Designing a minibinder for a pyridoxamine 5'-phosphate oxidase-related FMN-binding protein from Actinomycetes

Target sequence: MTLDPSRLDSELLTFLTERHLATLSTVRRDGSLHVVAVGFTFDPQTGLARVITSDGSVKVRNAERAGAGGGPPRAAVGQVDGRRWASLEGPVRVSRDPDEIREAEHRYAARYRTPRVNPRRVALVIAVERVLGSG

Starting binder sequence: MSKLERMKKGLQEMADKAKNPKHKKAMLQVLEMFSDDTEDTPEEDLIKLFRQKFKQLMEFIKNN

Predicted structure:
Amino acid sequence: MTLDPSRLDSELLTFLTERHLATLSTVRRDGSLHVVAVGFTFDPQTGLARVITSDGSVKVRNAERAGAGGGPPRAAVGQVDGRRWASLEGPVRVSRDPDEIREAEHRYAARYRTPRVNPRRVALVIAVERVLGSG
Amino acid sequence: MSKLERMKKGLQEMADKAKNPKHKKAMLQVLEMFSDDTEDTPEEDLIKLFRQKFKQLMEFIKNN
Repeated sequence: MTLDPSRLDSELLTFLTERHLATLSTVRRDGSLHVVAVGFTFDPQTGLARVITSDGSVKVRNAERAGAGGGPPRAAVGQVDGRRWASLEGPVRVSRDPDEIREAEHRYAARYRTPRVNPRRVALVIAVERVLGSG
Repeated sequence: MSKLERMKKGLQEMADKAKNPKHKKAMLQVLEMFSDDTEDTPEEDLIKLFRQKFKQLMEFIKNN
């Protein structure tokens, strides 16, 4: 499911490109939410949001657990700066594919900073189905 | 100890001493936001976010 980039507000897209941290919400085994600070990138052409992190973290374990009814687990990224806010929501998967990790790292470096060397790095990939907010 | 770890330790000490359960819960929620593998995130950005959340927390405590 791919977002139509021409339907996204340009001020919101600018907000999502600027250097801001966000929160990532994932679902724990007991159904409660795990909400933690992350960096992320969003590509409006593919509709993918990406988070780089270490394998074995709580967010990774939550993103690998099957969702309700056995479907893919879901995640949300929230970004707030004063009156500007965004929410990006959709199914999430964990990628250990070196090409996908490298792409996530390059996009992260463009938004934030070249990431440290991390042999345990994986990429969380969210197929964004809903973008809400005001840039 | 890094600056972020000192800030987290200070908030943990506040939470340990908190007598109001709403205040304690809010303090622990802020700490949880920074508890899961932040090593790929630049410390300067994490410090900025922590200060923002701490300011919001102090306003909550003042008003509740």

All structures and binding changes here come from a prediction model's assessment of each variant's interface, not from measurement.

What happens when the starting binder takes the changes M33->I, E39->D and L49->V? This candidate heavily underperforms in silico, and the model cannot place it reliably. Originally, binder E39 forms a salt bridge with target R116, L49 rests on target L21, and the backbone of M33 hydrogen bonds to target A37. Shorter side chains at 39 and 49 may fall short of their partners, though no single change can be blamed.

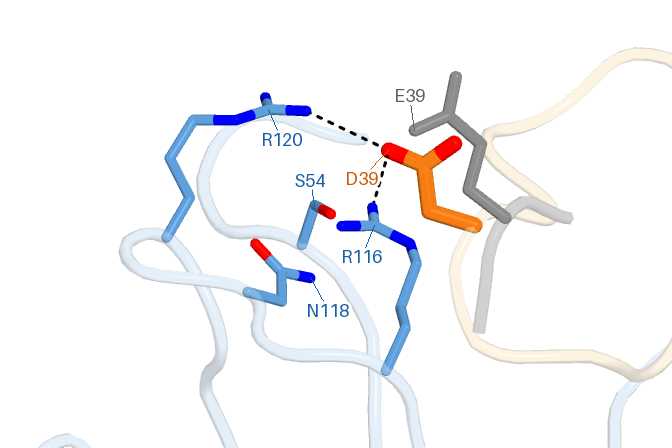
Close-up of binder E39->D near target S54, R116 and N118, with the old side chain gray, the new one orange and target residues blue. Throughout, dashed lines are the polar contacts of just the one model drawn; the description keeps to bonds found in a majority of the models.

How does E39->P fare alone, in the binder's loop? It is predicted to destabilize the complex severely, leaving no dependable binding geometry. Proline lacks the charge that pairs with target R116 and also restricts the backbone. Either could matter in this particular loop, and the starting design remains the parent sequence.

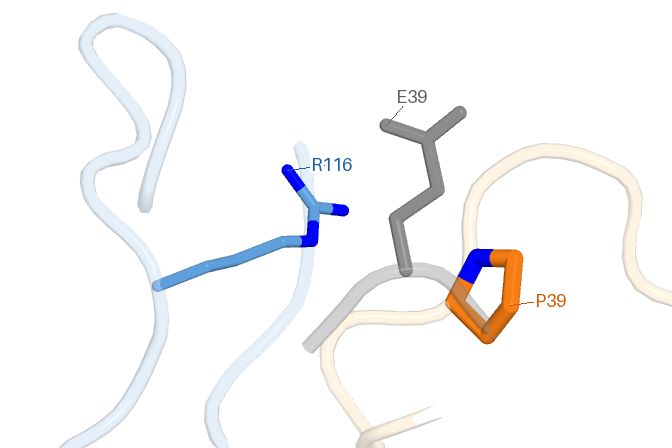
Close-up of E39->P with target R116.

What about E32->N, D36->E and D45->A together? The candidate falls far behind in silico, and its position on the target is uncertain. The original acids pair with target R28, K59 and R19, respectively. Neutralizing 32 and 45 plausibly costs their salt bridges, while a longer side chain at 36 may fit differently beside target H34 and V36.

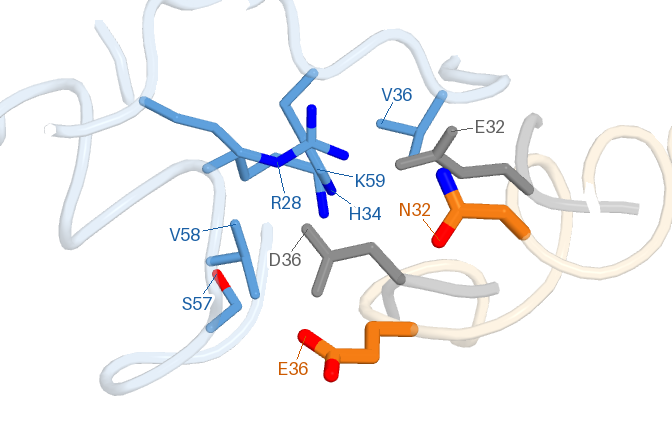
Close-up of D36->E and E32->N with target R28, H34, V36 and K59.

Where do E32->D, E39->T and D40->R lead? A large destabilization is predicted, with no credible placement. Binder D40 forms salt bridges with target R116 and R121, so an arginine here could be repelled. The other changes shorten the acid facing target R28 and remove the one at 39, which may add to the damage.

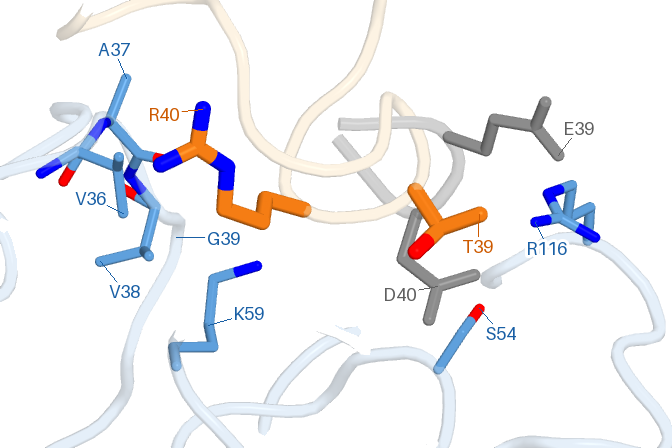
Close-up of D40->R and E39->T with target S54, K59 and R116.

How does the binder respond to D37->E, E44->A and L49->M? These changes are predicted to stabilize the complex greatly, and all are carried into a new parent sequence. Binder D37 hydrogen bonded to target T53 and S54. The longer E37 instead lies against target H34, V36 and S57, hydrogen bonds to the backbone of V58 and K59, and forms a salt bridge with K59, largely taking over from binder D36.

The flexible M49 keeps its contact with target L21 and extends to A37, which binder T38 now touches too. A44 gives up salt bridges to target R19 and R113. Longer reach at 37 and 49 may outweigh that loss, but the contributions cannot be separated.

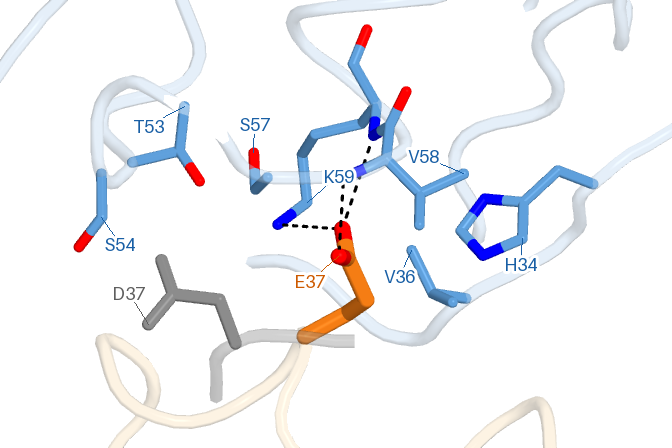
Close-up of D37->E with target H34, V36, T53, S54 and K59.

What follows from E32->K, E37->D and E39->A? The candidate badly underperforms the new parent sequence in silico and finds no trustworthy position. Lysine puts a positive charge opposite target R28, and alanine cannot keep E39's bonds to target S54 and R116. Aspartate at 37 was workable in the starting design, so that reversal seems unlikely to explain everything.

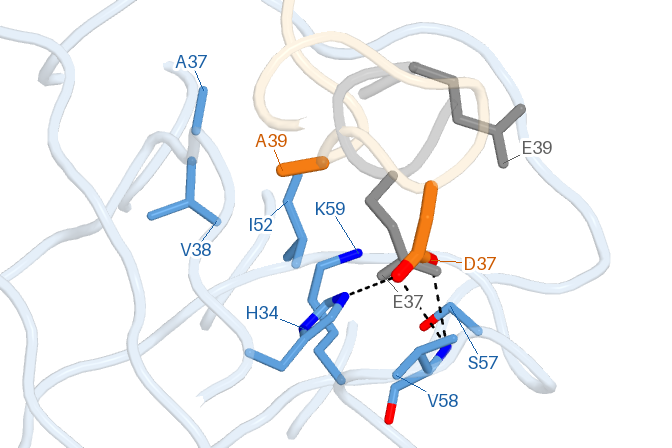
Close-up of E37->D and E39->A with target H34, A37, S57 and K59.

What is the effect of F34->M, D45->E and L46->F in the binder's helices? The prediction is a much less stable complex whose arrangement is unclear. In the parent sequence, F34 sits on target A37, while D45 and L46 both touch target L21. Enlarging the side chains at 45 and 46 might crowd that leucine, even though glutamate keeps the charge suited to target R19.

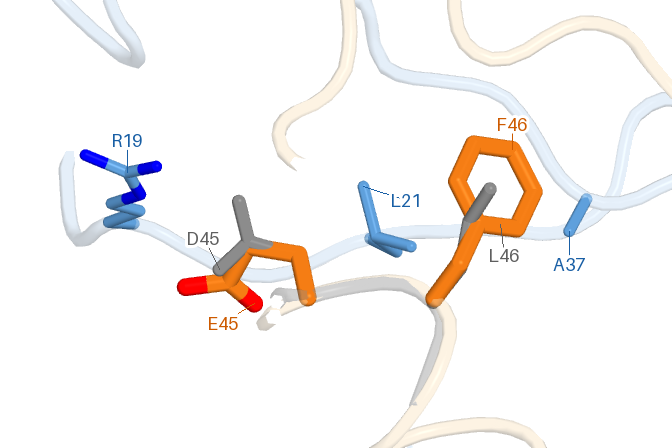
Close-up of D45->E and L46->F with target R19, L21 and A37.

How do F34->I, E37->Y and E39->V compare with the parent sequence? They underperform by a wide margin in silico, without a convincing docked structure. Tyrosine and valine offer nonpolar surface but cannot form the glutamates' salt bridges to target K59 and R116. Isoleucine may also cover target A37 differently from the flat phenylalanine ring.

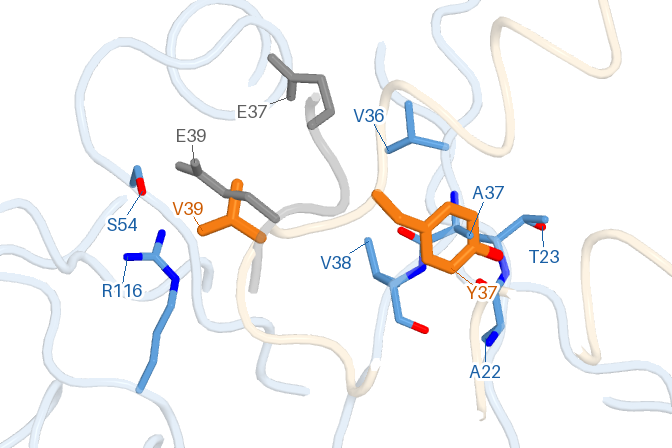
Close-up of E39->V and E37->Y with target V36, A37, S54 and R116.

And if the same positions become F34->M, E37->Q and E39->K? This set is predicted to destabilize the complex sharply. Neither M34 nor Q37 holds a consistent contact, so their links to target A37 and K59 disappear. K39 still lies against target R116 but has no salt bridge, and binder T38 moves from target A37 to T53 and S54. Glutamine is close to glutamate in shape, which suggests that charge matters at 37, although the accompanying changes cloud the comparison.

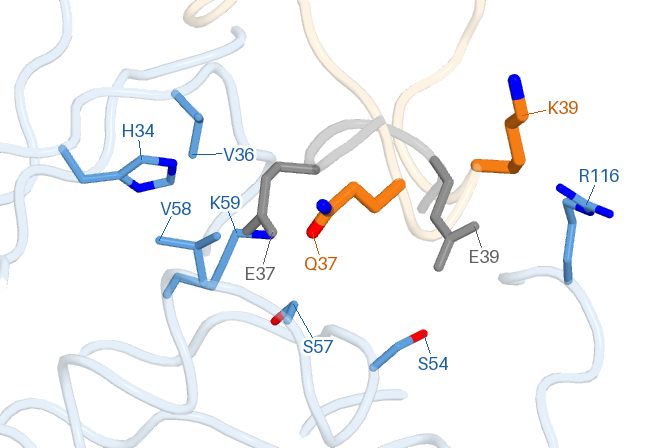
Close-up of E37->Q and E39->K with target V36, S54, K59 and R116.

What does D45->L do by itself? It performs far worse in silico, and the model loses confidence in where the binder sits. D45 both touches target L21 and forms a salt bridge with target R19. Leucine could in principle supply the first interaction but never the second, so this position probably needs a compact acid more than extra nonpolar surface.

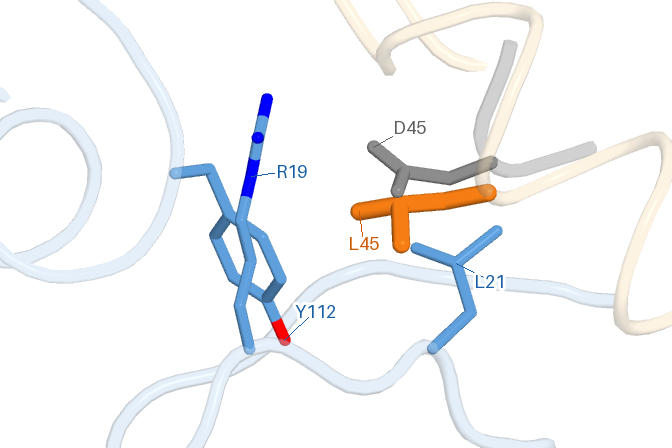
Close-up of D45->L with target R19, L21 and Y112.

What comes of M33->Q, F34->Y and E37->K? Predicted stability drops steeply, and no reliable complex emerges. Binder M33 lies on target T23 and V36, and F34 on A37, so the first two changes bring polar groups to a mostly nonpolar stretch of strand. Lysine at 37 may also repel target K59, the glutamate's former partner.

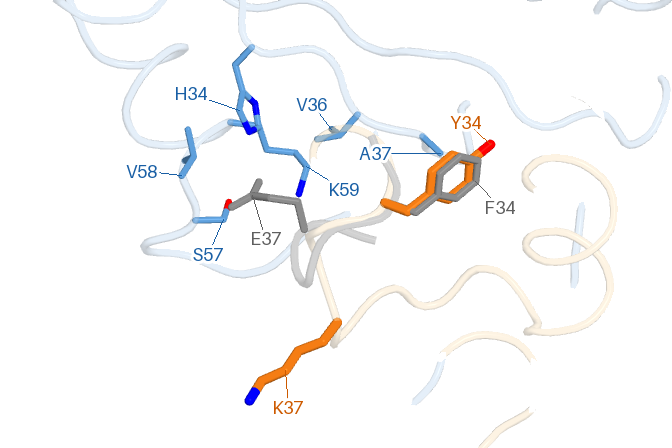
Close-up of E37->K and F34->Y with target H34, V36, A37 and K59.

How does a candidate with M33->L, E39->Y and D40->L behave? It strongly underperforms in silico, with its placement in doubt. M33->L preserves nonpolar character, but the loop loses both acids that pair with target R116, along with D40's links to target N118 and R121. Leaving that arginine without an acidic partner is one plausible cause.

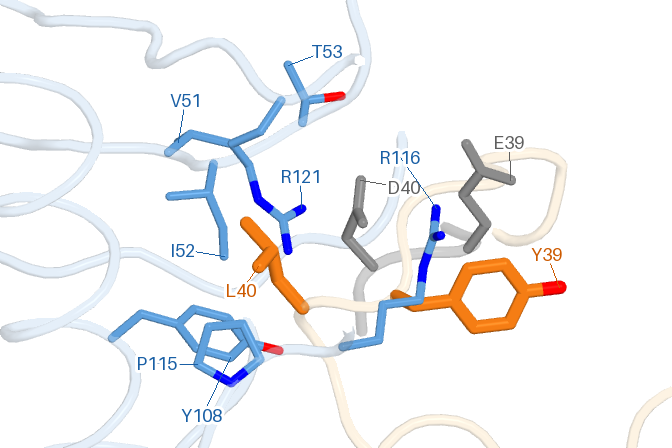
Close-up of E39->Y and D40->L with target Y108, R116 and R121.

What does the model make of P42->Y? This change is predicted to stabilize the complex and joins the parent sequence. Proline touched only target R113, whereas tyrosine lies against both R113 and R19. Aromatic rings pair well with arginine side chains, which may explain the gain. The rest of the loop adjusts too: binder D36 regains target V36 and its salt bridge with K59, D40 settles against target Y108, and E37 leaves target H34, V36 and S57.

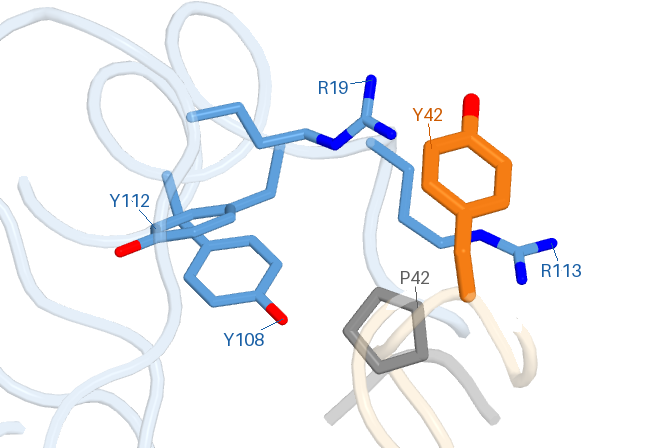
Close-up of P42->Y with target R19, Y108, Y112 and R113.

What happens with M33->V, F34->I and D36->V? The candidate trails far behind in silico and cannot be positioned with confidence. Valine at 36 cannot form the salt bridge to target K59. All the new residues also branch close to the backbone, which may strain the end of the helix where binder 33 and 34 meet target V36 and A37.

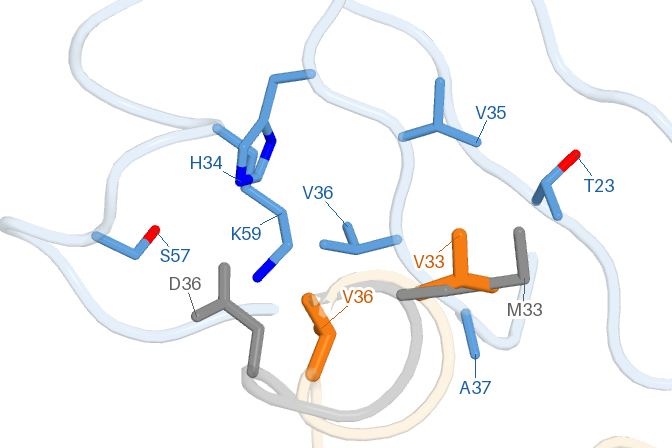
Close-up of D36->V and M33->V with target T23, V36, A37 and K59.

How do E32->G, Y42->W and D45->N turn out? They are predicted to destabilize the complex markedly, and the binding geometry is unresolved. Glycine and asparagine remove the charges that meet target R28 and R19. Tryptophan remains aromatic but is bulkier than the tyrosine lying against target R19 and R113, and its own effect is hidden by the other changes.

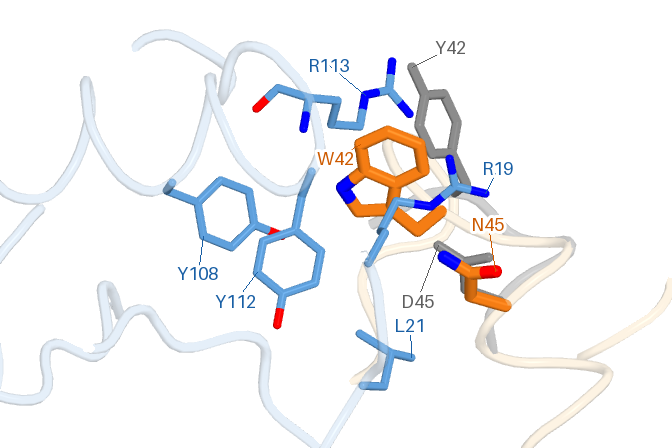
Close-up of Y42->W and D45->N with target R19, L21 and R113.

What results from M33->I, E39->P and A44->E? The candidate outperforms the parent sequence in silico and replaces it. I33 trades target T23 for contacts along V35, V36 and A37, keeping the backbone hydrogen bond to A37. P39 gives up target R116 and nestles against the nonpolar L21, A37 and V38. Binder D40 now leans on R116, though it loses its salt bridge to R121, and E44 restores a salt bridge to target R19.

E39->P alone did very poorly in the starting design, and M33->I belonged to another poor candidate. Proline's effect thus seems to depend on its neighbors, although no one change can take the credit here.

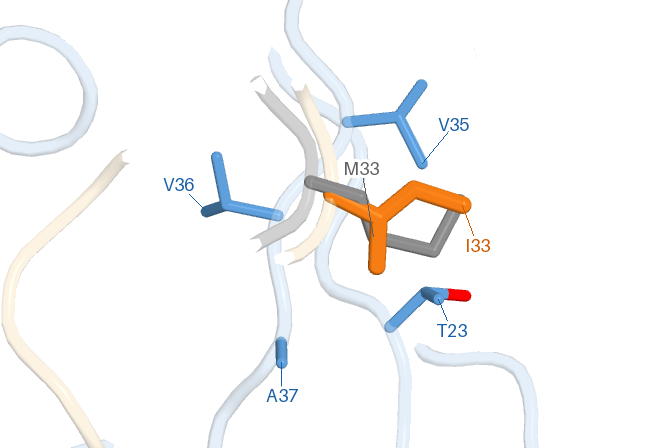
Close-up of M33->I with target T23, V35, V36 and A37.

What is the verdict on E32->D, I33->V and Q52->R? A major loss of stability is predicted, with no well-supported placement. The shorter side chains may reach target R28 and the V35 to A37 strand less well. Q52 hydrogen bonds to target D81, and arginine might seem to suit that acid, but its individual effect is unknown.

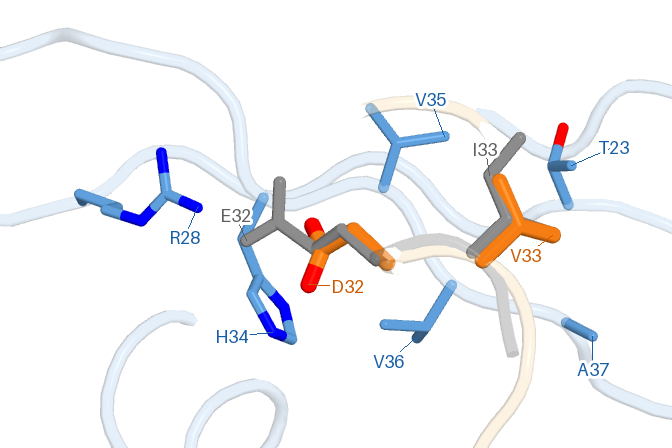
Close-up of E32->D and I33->V with target R28, V35, V36 and A37.

The best design overall carries M33->I, D37->E, E39->P, P42->Y and L49->M, with position 44 back at its original glutamate. It far outperforms the starting binder in silico, and its modelled interface is confident.

Final binder sequence: MSKLERMKKGLQEMADKAKNPKHKKAMLQVLEIFSDETPDTYEEDLIKMFRQKFKQLMEFIKNN

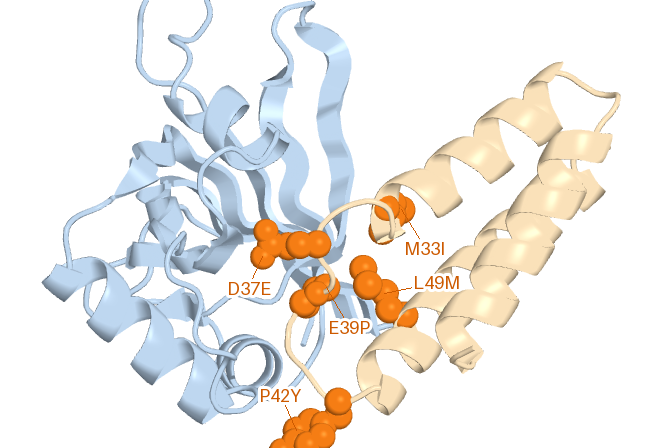
The whole final complex, with the target pale blue, the binder pale orange and side chains that differ from the start as orange spheres.

The predictions favor a binder that covers the target's nonpolar patch at L21 and V35 to V38 while pairing acids with the surrounding basic residues. Binder I33, F34, P39, L46 and M49 supply the nonpolar cover, and the backbone at 33 bonds to target A37. Among the acids, binder E32 meets target R28, D36 and E37 meet K59, D40 meets R113 and R116, and E44 and D45 meet R19. Tyrosine at 42 is favored against target R19 and R113, while binder K48 and Q52 offer a positive charge and a hydrogen bond to target D81.

The predictions argue against neutralizing or reversing the acids at 32, 36, 37, 40 and 45. That evidence is clearest at 45, since the others were only changed in combination. They also discourage proline at 39 without suitable neighbors, as its computed effect depends on the rest of the binder.